Student: The target is a DUF4440 domain-containing protein from Bacteroidota, with this sequence: MKIETVIDAEIELLTAIKKSDVLALETILHDDLLFNMPDGQTITKEFDLQSYRSGKMKIDFLEATDQIVNIIESAAVVAVAVSLKGSYDNNPINGVFKYIRVWKKIGKNLKVIAGSCVQLA

The starting binder is a nanobody, numbered sequentially along its chain: QLQLVESGGGLVQAGGSLRLSCTASGSVFQMGWFRQGPGKEREFVAYIILGTNSKYYADSVKGRFTISRDNAKNTLYLQMNSLKSEDTAVYYCAAKNTPLWSAPRVWGKGTRVTVSS

Here is the predicted structure of the unmutated complex.
């Protein structure tokens, strides 16, 4: 698996997040995904998708910086800082968030299987 | 039929700087640079994403190269500073008009950069 394949997959994910593209997110996220939120809560794929399905998520600005990609056989570990400006149900979600995401190639597909996020600012 | 036209390649001394340009003939989602050195496979250098303001760099160029875009001119730039002999390559502009990771890139014909000692 080449590094640019993982970078392209990350780009597709962040685009889907910005657009609230639920169909794309359903394809990208693994059904057994576990993700840790900045507040320490562990969420599942269905919980994560609900924030987009509700129509209340709005992202006005999204910028990824400082990406690191480690390829480990059929998996890739990504560290990335994401600057976000937006709201959920009219509550601001502005900040800089540091993610770890784990991607796994499963057949022809590349899926997010795990992740965590902390807020830096 | 998206077309990409590169310019700005040339001969430069090690430690020097060079700026590459690439003009796109139509709408793009992402634009970037790859390079192919002598006897090597083509490798990723940098991307810029128009919809997310995101920029990505290969580890070998971080801190030395800066990708930028002039939206009014539909033109991509690569500012290359602190050039090293290992930066000698043909540099290719590449673009997609879709966020799909599996979609093929459109390629320019390339511009040669030679870094002399």
């Amino acid at each position: 698996m080449k590094i640019e394949t993982v970078i392209d997959a990350e780009i597709e994910l962040l685009t889907a997040i910005k657009k609230s593209d639920v169909l794309a997110l359903e394809t990208i996220l693994h059904d057994d995904l576990l993700f840790n939120m900045p507040d320490g809560q562990t969420i599942t794929k269905e919980f994560d998708l609900q924030s987009y399905r509700s129509g209340k998520m709005k992202i006005d600005f999204l910028e990824a910086t400082d990406q690191i990609v480690n390829i480990i056989e059929s998996a890739a570990v990504v560290a990335v800082a994401v600057s976000l400006k937006g709201s959920y149900d009219n509550n601001p979600i502005n900040g800089v968030f540091k993610y770890i995401r784990v991607w796994k190639k499963i057949g022809k597909n590349l899926k997010v299987i795990a992740g965590s996020c902390v807020q830096l600012a | 039929q998206l077309q990409l036209v590169e310019s700005g390649g040339g001969l430069v001394q090690a430690g020097g700087s060079l700026r590459l340009s690439c003009t796109a003939s139509g709408s793009v989602f992402q634009m970037g640079w790859f390079r192919q050195g002598p006897g090597k496979e083509r490798e990723f250098v940098a991307y810029i994403i128009l919809g997310t303001n995101s920029k990505y760099y290969a580890d070998s160029v971080k801190g030395r190269f800066t990708i930028s875009r002039d939206n009014a001119k539909n033109t991509l730039y690569l500012q290359m500073n602190s050039l090293k002999s290992e930066d000698t390559a043909v540099y290719y502009c590449a673009a997609k008009n879709t966020p799909l990771w599996s979609a093929p890139r459109v390629w320019g014909k390339g511009t040669r950069v030679t870094v002399s000692s």

Where does it sit?

Tutor: Mostly along the target's N-terminal helix, which offers hydrophobic Ile7 and Ile11 beside acidic Glu4, Asp8 and Glu12, and against a neighbouring strand around Ala64. Nothing here is measured; the structures and all effects on binding are a model's predictions.

Student: What does Phe29Ile do, in the binder's CDR1?

Tutor: It is predicted to diminish binding sharply. Phe29 lies against the target's Ile11 and Thr15, whereas the isoleucine variant cannot be placed reliably. A smaller, branched side chain probably cannot replace the ring's broad surface.

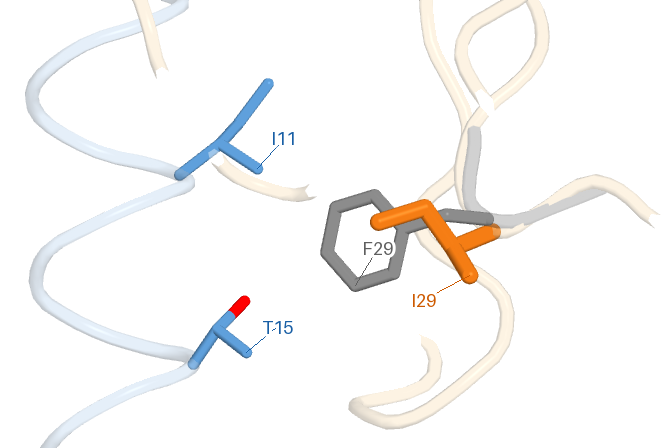
Phe29Ile beside target Ile11 and Thr15, with the old side chain gray, the new one orange and target residues blue. Only one of the repeated predictions is pictured each time, with dashes for its possible hydrogen bonds; some don't hold up in repeat predictions, and the text doesn't count them.

Student: And Arg105Leu, in CDR3?

Tutor: Predicted affinity is far lower. Arg105 forms a salt bridge with the target's Asp8, which leucine cannot do. That loss is the likely cause, though the variant's pose is uncertain.

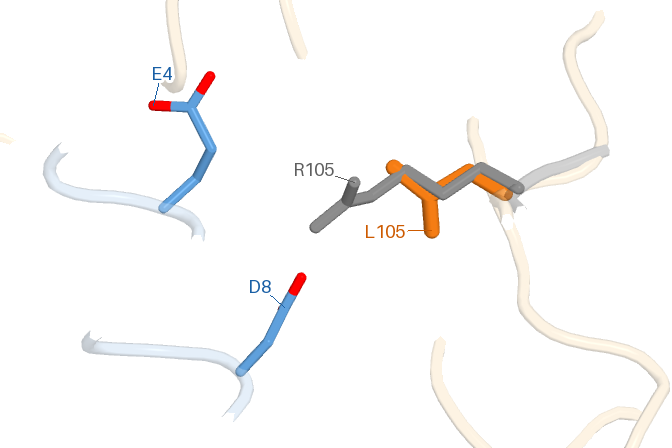
Arg105Leu, laid onto the earlier design's pose, near target Glu4 and Asp8.

Student: What about Gln30Ser/Gly51Leu/Arg105Tyr?

Tutor: This is expected to be a weaker binder, with no dependable pose. Gln30 only grazes the target, Gly51 makes a backbone hydrogen bond to target Lys18, and Arg105 supplies the charge for target Asp8. Losing that charge may matter, but the swaps cannot be separated. The start remains the incumbent, our best so far.

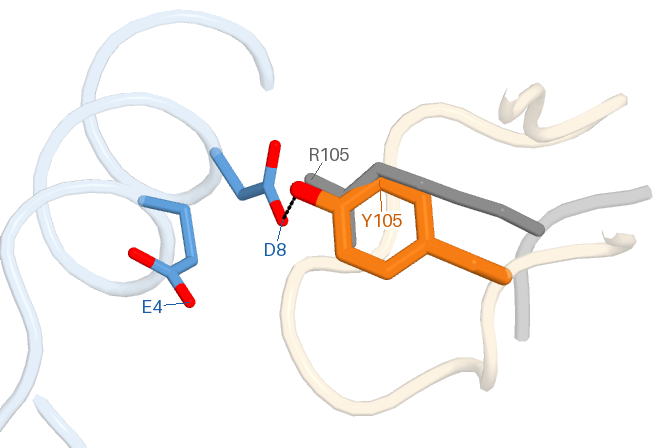
Arg105Tyr near target Glu4 and Asp8.

Student: How does Thr52Leu fare, in CDR2?

Tutor: The modelled interface improves, making this the incumbent. Threonine hardly reaches the target, while leucine settles against its Ile11 and Leu14. A longer, nonpolar side chain seems to cover that hydrophobic patch better.

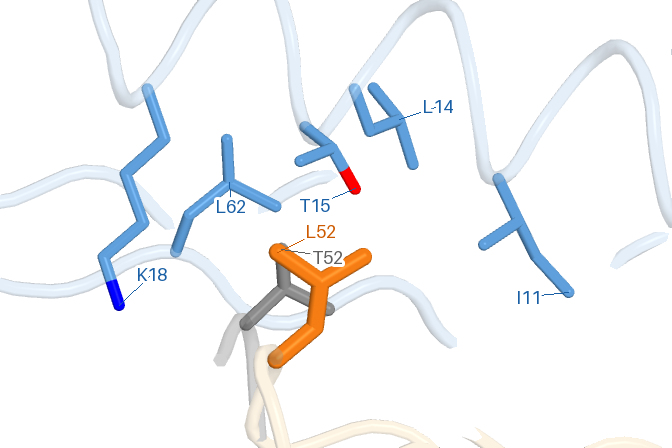
Thr52Leu among target Ile11, Leu14, Thr15, Lys18 and Leu62.

Student: And Leu52Val at the same position?

Tutor: Predicted affinity is much lower, so leucine stays. Valine touches the target's Leu14, Thr15 and Leu62 but loses Ile11. It is short and beta-branched like threonine, suggesting that reach and shape matter beyond hydrophobicity.

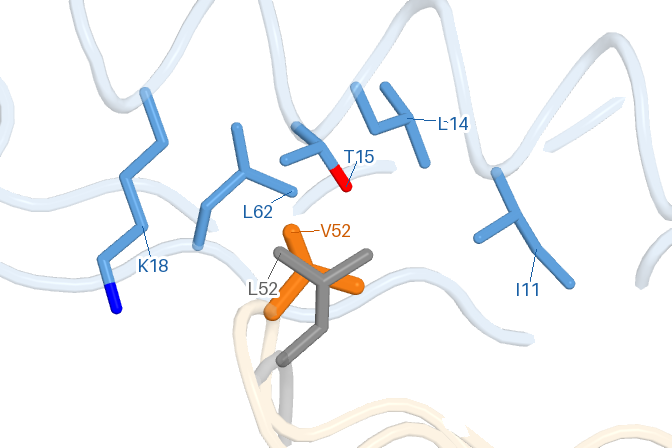
Leu52Val among target Ile11, Leu14, Thr15, Lys18 and Leu62.

Student: What happens with Pro99Gly, in CDR3?

Tutor: The modelled interface deteriorates. Proline rests on the target's Thr15, whereas glycine merely brushes its Asp8 and Glu12. Glycine may also loosen a loop that proline holds in shape.

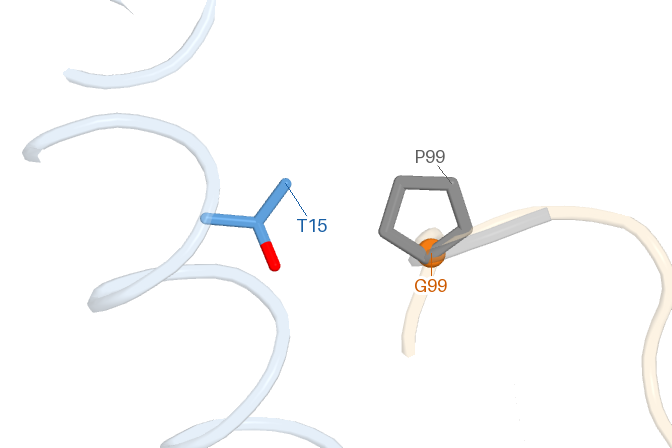
Pro99Gly beside target Thr15.

Student: And Ile49Met, in CDR2?

Tutor: That is expected to be a far weaker binder. Ile49 meets the target's Ile11, but with methionine no convincing complex emerges. Perhaps this spot suits a compact side chain better than a long, flexible one.

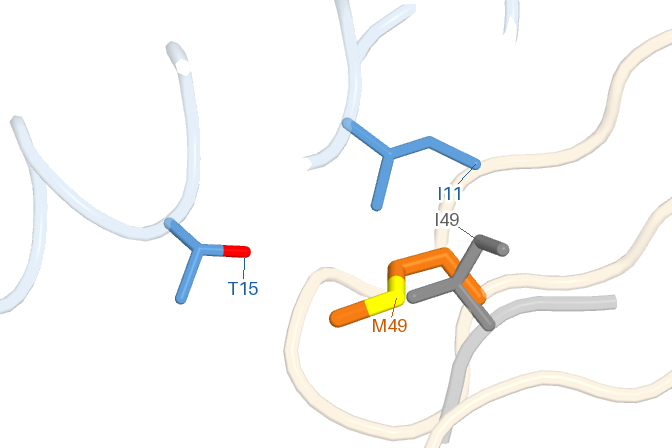
Ile49Met near target Ile11 and Thr15.

Student: What does Tyr56Asn do, on the flank of CDR2?

Tutor: It is predicted to diminish binding greatly. Tyrosine spans the target's Ile7, Ile11 and Gln67. The variant's placement is unreliable, but a small polar amide would presumably cover those isoleucines poorly.

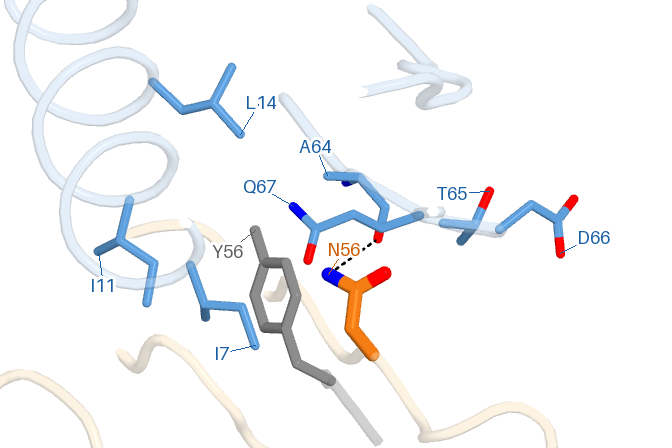
Tyr56Asn with target residues including Ile7, Ile11, Ala64 and Gln67.

Student: How about Trp101Ala, in CDR3?

Tutor: It is predicted to boost binding and joins Leu52 in the incumbent. Tryptophan contacts the target's Thr5, Asp8, Ala9, Asn109 and Leu110. Alanine sits against its Asp8 and Glu12, retaining the backbone hydrogen bond to Glu12, while binder Gln30 loses a hydrogen bond to target Asp8. These contacts do not readily explain the gain.

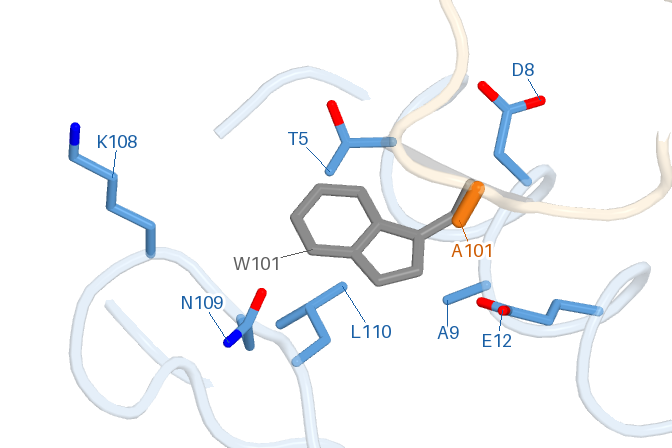
Trp101Ala with target residues including Thr5, Asp8, Ala9, Glu12 and Leu110.

Student: And Ile49Val?

Tutor: Predicted affinity is essentially unchanged, and the incumbent keeps isoleucine. Both side chains reach the target's Ile11, so the extra methyl group appears dispensable.

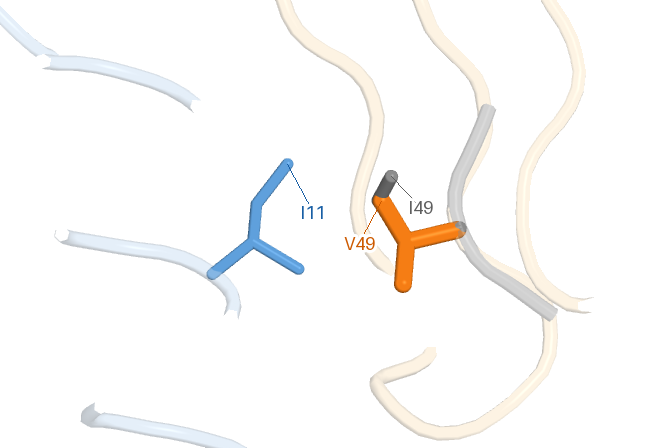
Ile49Val beside target Ile11.

Student: What comes of Gly51Asp, in CDR2?

Tutor: Predicted affinity is higher, and the swap is carried forward. The backbone hydrogen bond to target Lys18 persists, and the loop gains contacts with the target's strand: binder Leu52 meets Leu62 there, binder Asn53 hydrogen-bonds to that residue's backbone, and binder Ser54 leans on target Ala64. A negative charge plausibly also suits the target's nearby Lys18 and Lys19.

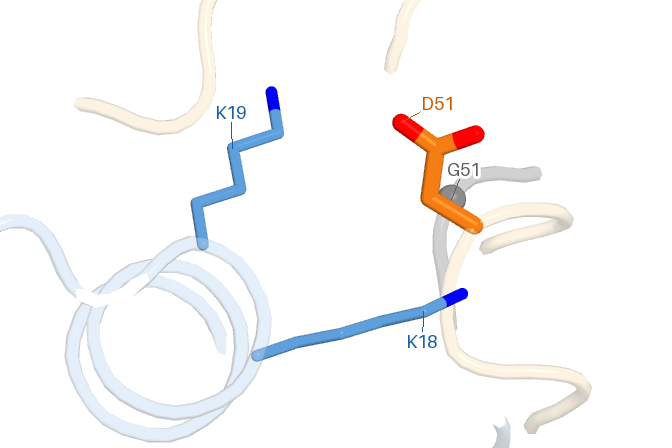
Gly51Asp near target Lys18 and Lys19.

Student: And Asn53Arg, in the same loop?

Tutor: The variant is expected to be a weaker binder. Both residues lie against the target's Phe61 and Glu63, but arginine loses the hydrogen bond to its Leu62 backbone. The short amide seems better placed to meet that strand.

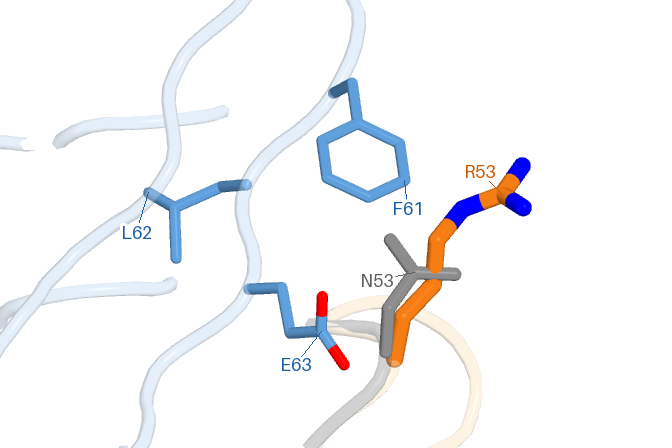
Asn53Arg beside target Phe61, Leu62 and Glu63.

Student: What about Tyr56Thr?

Tutor: The modelled interface deteriorates badly. Threonine retains target Gln67 but leaves Ile7 and Ile11, probably because it is too short. Binder Glu41 also loses its salt bridge to target Lys2, and a new one between binder Lys62 and target Asp66 apparently cannot compensate.

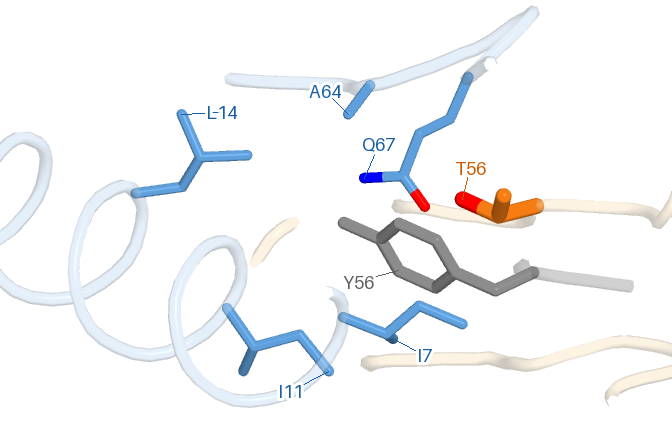
Tyr56Thr among target Ile7, Ile11, Leu14, Ala64 and Gln67.

Student: How does Gln30Asn/Ile49Asn/Asp51Leu compare?

Tutor: Its predicted affinity is lower. Binder position 30 stays marginal, Asn49 scarcely reaches target Ile11, and binder Tyr47 loses contact with that isoleucine. Leu51 keeps the backbone bond and adds packing against the target's Thr15 and Lys18, but removes the negative charge. Either the uncovered isoleucine or the missing charge could contribute.

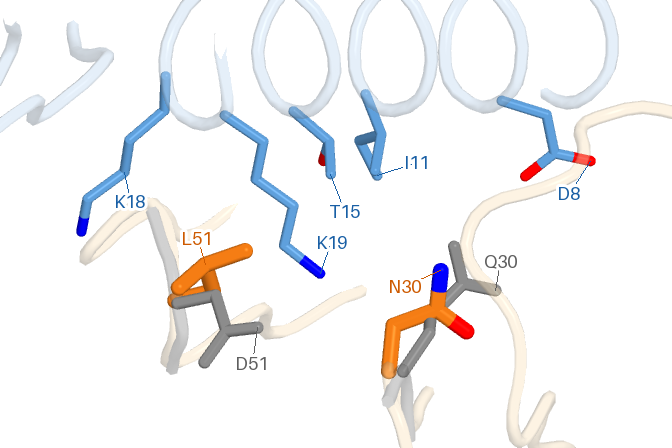
Asp51Leu and Gln30Asn with target Asp8, Ile11, Thr15, Lys18 and Lys19.

Student: And Gln30Phe/Ile49Val/Leu100Arg?

Tutor: This is expected to be a stronger binder, and it becomes the incumbent. Phe30 now covers target Ile11, which binder Phe29 relinquishes and Val49 still touches. Arg100, like the leucine before it, only skims target Glu12, and binder Ala101 loses its backbone bond there. The new ring is a plausible contributor, since Ile49Val alone looks neutral, but no variant separates it from Leu100Arg.

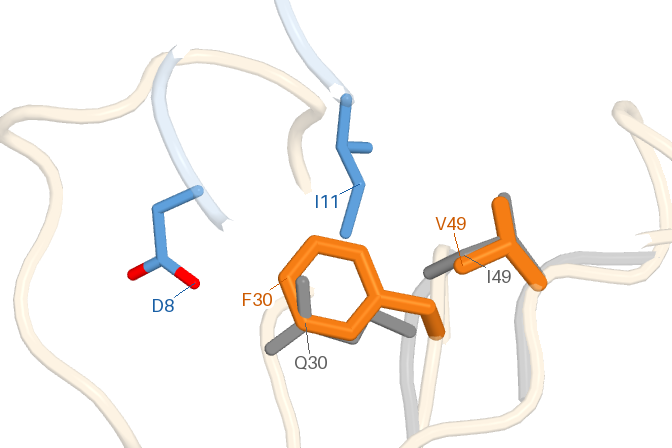
Gln30Phe and Ile49Val near target Asp8 and Ile11.

Student: What does Tyr47Arg do, at the base of CDR2?

Tutor: It is predicted to diminish binding severely. Tyrosine lies across the target's Ile7, Asp8 and Ile11 and hydrogen-bonds to Asp8. Arginine forms a salt bridge to that aspartate and keeps Ile11, but loses Ile7, while binder Phe30 and Phe44 shed contacts. Another charge pair seems a poor trade for this packing.

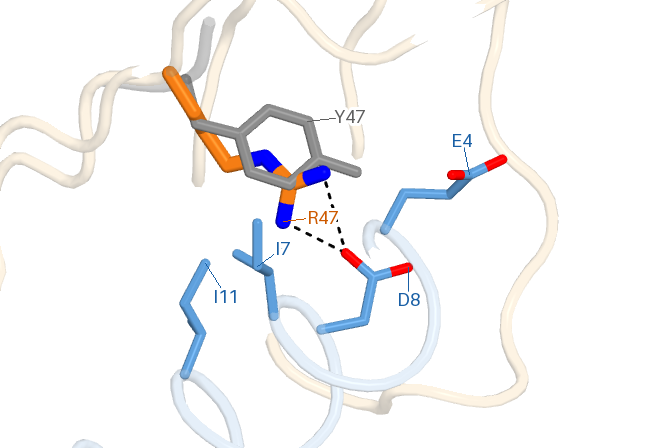
Tyr47Arg among target Glu4, Ile7, Asp8 and Ile11.

Student: And Tyr56Ile?

Tutor: Predicted affinity is far lower. Isoleucine contacts the target's Ala64, Thr65 and Gln67, leaving its Ile7 and Ile11, and binder Tyr47 loses its hydrogen bond to target Asp8. With asparagine and threonine also faring poorly, the position appears to need the ring's reach.

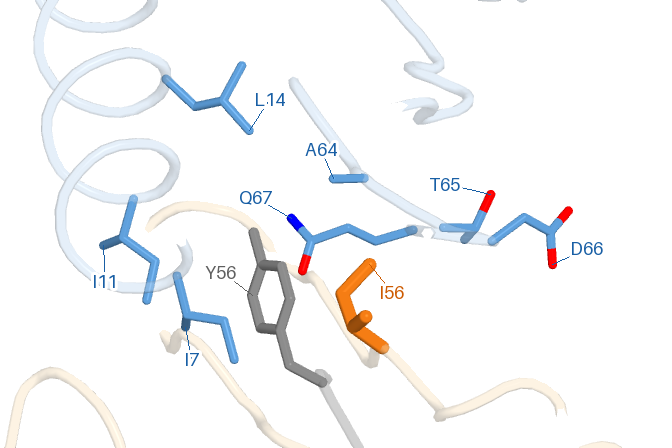
Tyr56Ile with target residues including Ile7, Ile11, Ala64, Thr65 and Gln67.

Student: Which design ranks best overall?

Tutor: The incumbent carrying Gln30Phe/Ile49Val/Gly51Asp/Thr52Leu/Leu100Arg/Trp101Ala: QLQLVESGGGLVQAGGSLRLSCTASGSVFFMGWFRQGPGKEREFVAYIVLDLNSKYYADSVKGRFTISRDNAKNTLYLQMNSLKSEDTAVYYCAAKNTPRASAPRVWGKGTRVTVSS

It is expected to be a far stronger binder than the start. Its interface is modelled confidently and includes a salt bridge from binder Asp51 to target Lys19.

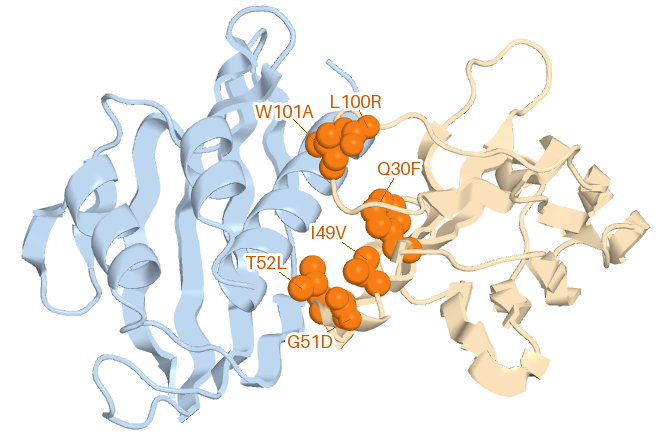
The whole final complex, with the target pale blue, the binder pale orange and side chains that differ from the start as orange spheres.

Student: So what does this target want from a binder?

Tutor: The predictions favor hydrophobic cover over its Ile7, Ile11, Leu14 and Thr15. On the binder, that means aromatic rings at 29, 47 and 56, possibly another at 30, leucine at 52, isoleucine or valine at 49, and proline at 99.

Around that patch, they favor matched polar partners. Binder Lys96 and Arg105 pair with target Asp8, binder Glu41 with target Lys2, and binder Asp51 with target Lys19, while binder Asn53 and Ser54 hydrogen-bond to the target strand's backbone. Of these, only 51, 53 and 105 are probed by swaps.

The predictions argue against shrinking Phe29 or Tyr56, shortening Leu52, placing methionine at 49, removing the charge at 105, or putting arginine at 47 or 53. Bulk is not always useful, though: at 101 they prefer alanine to tryptophan, despite the larger residue's wider contact.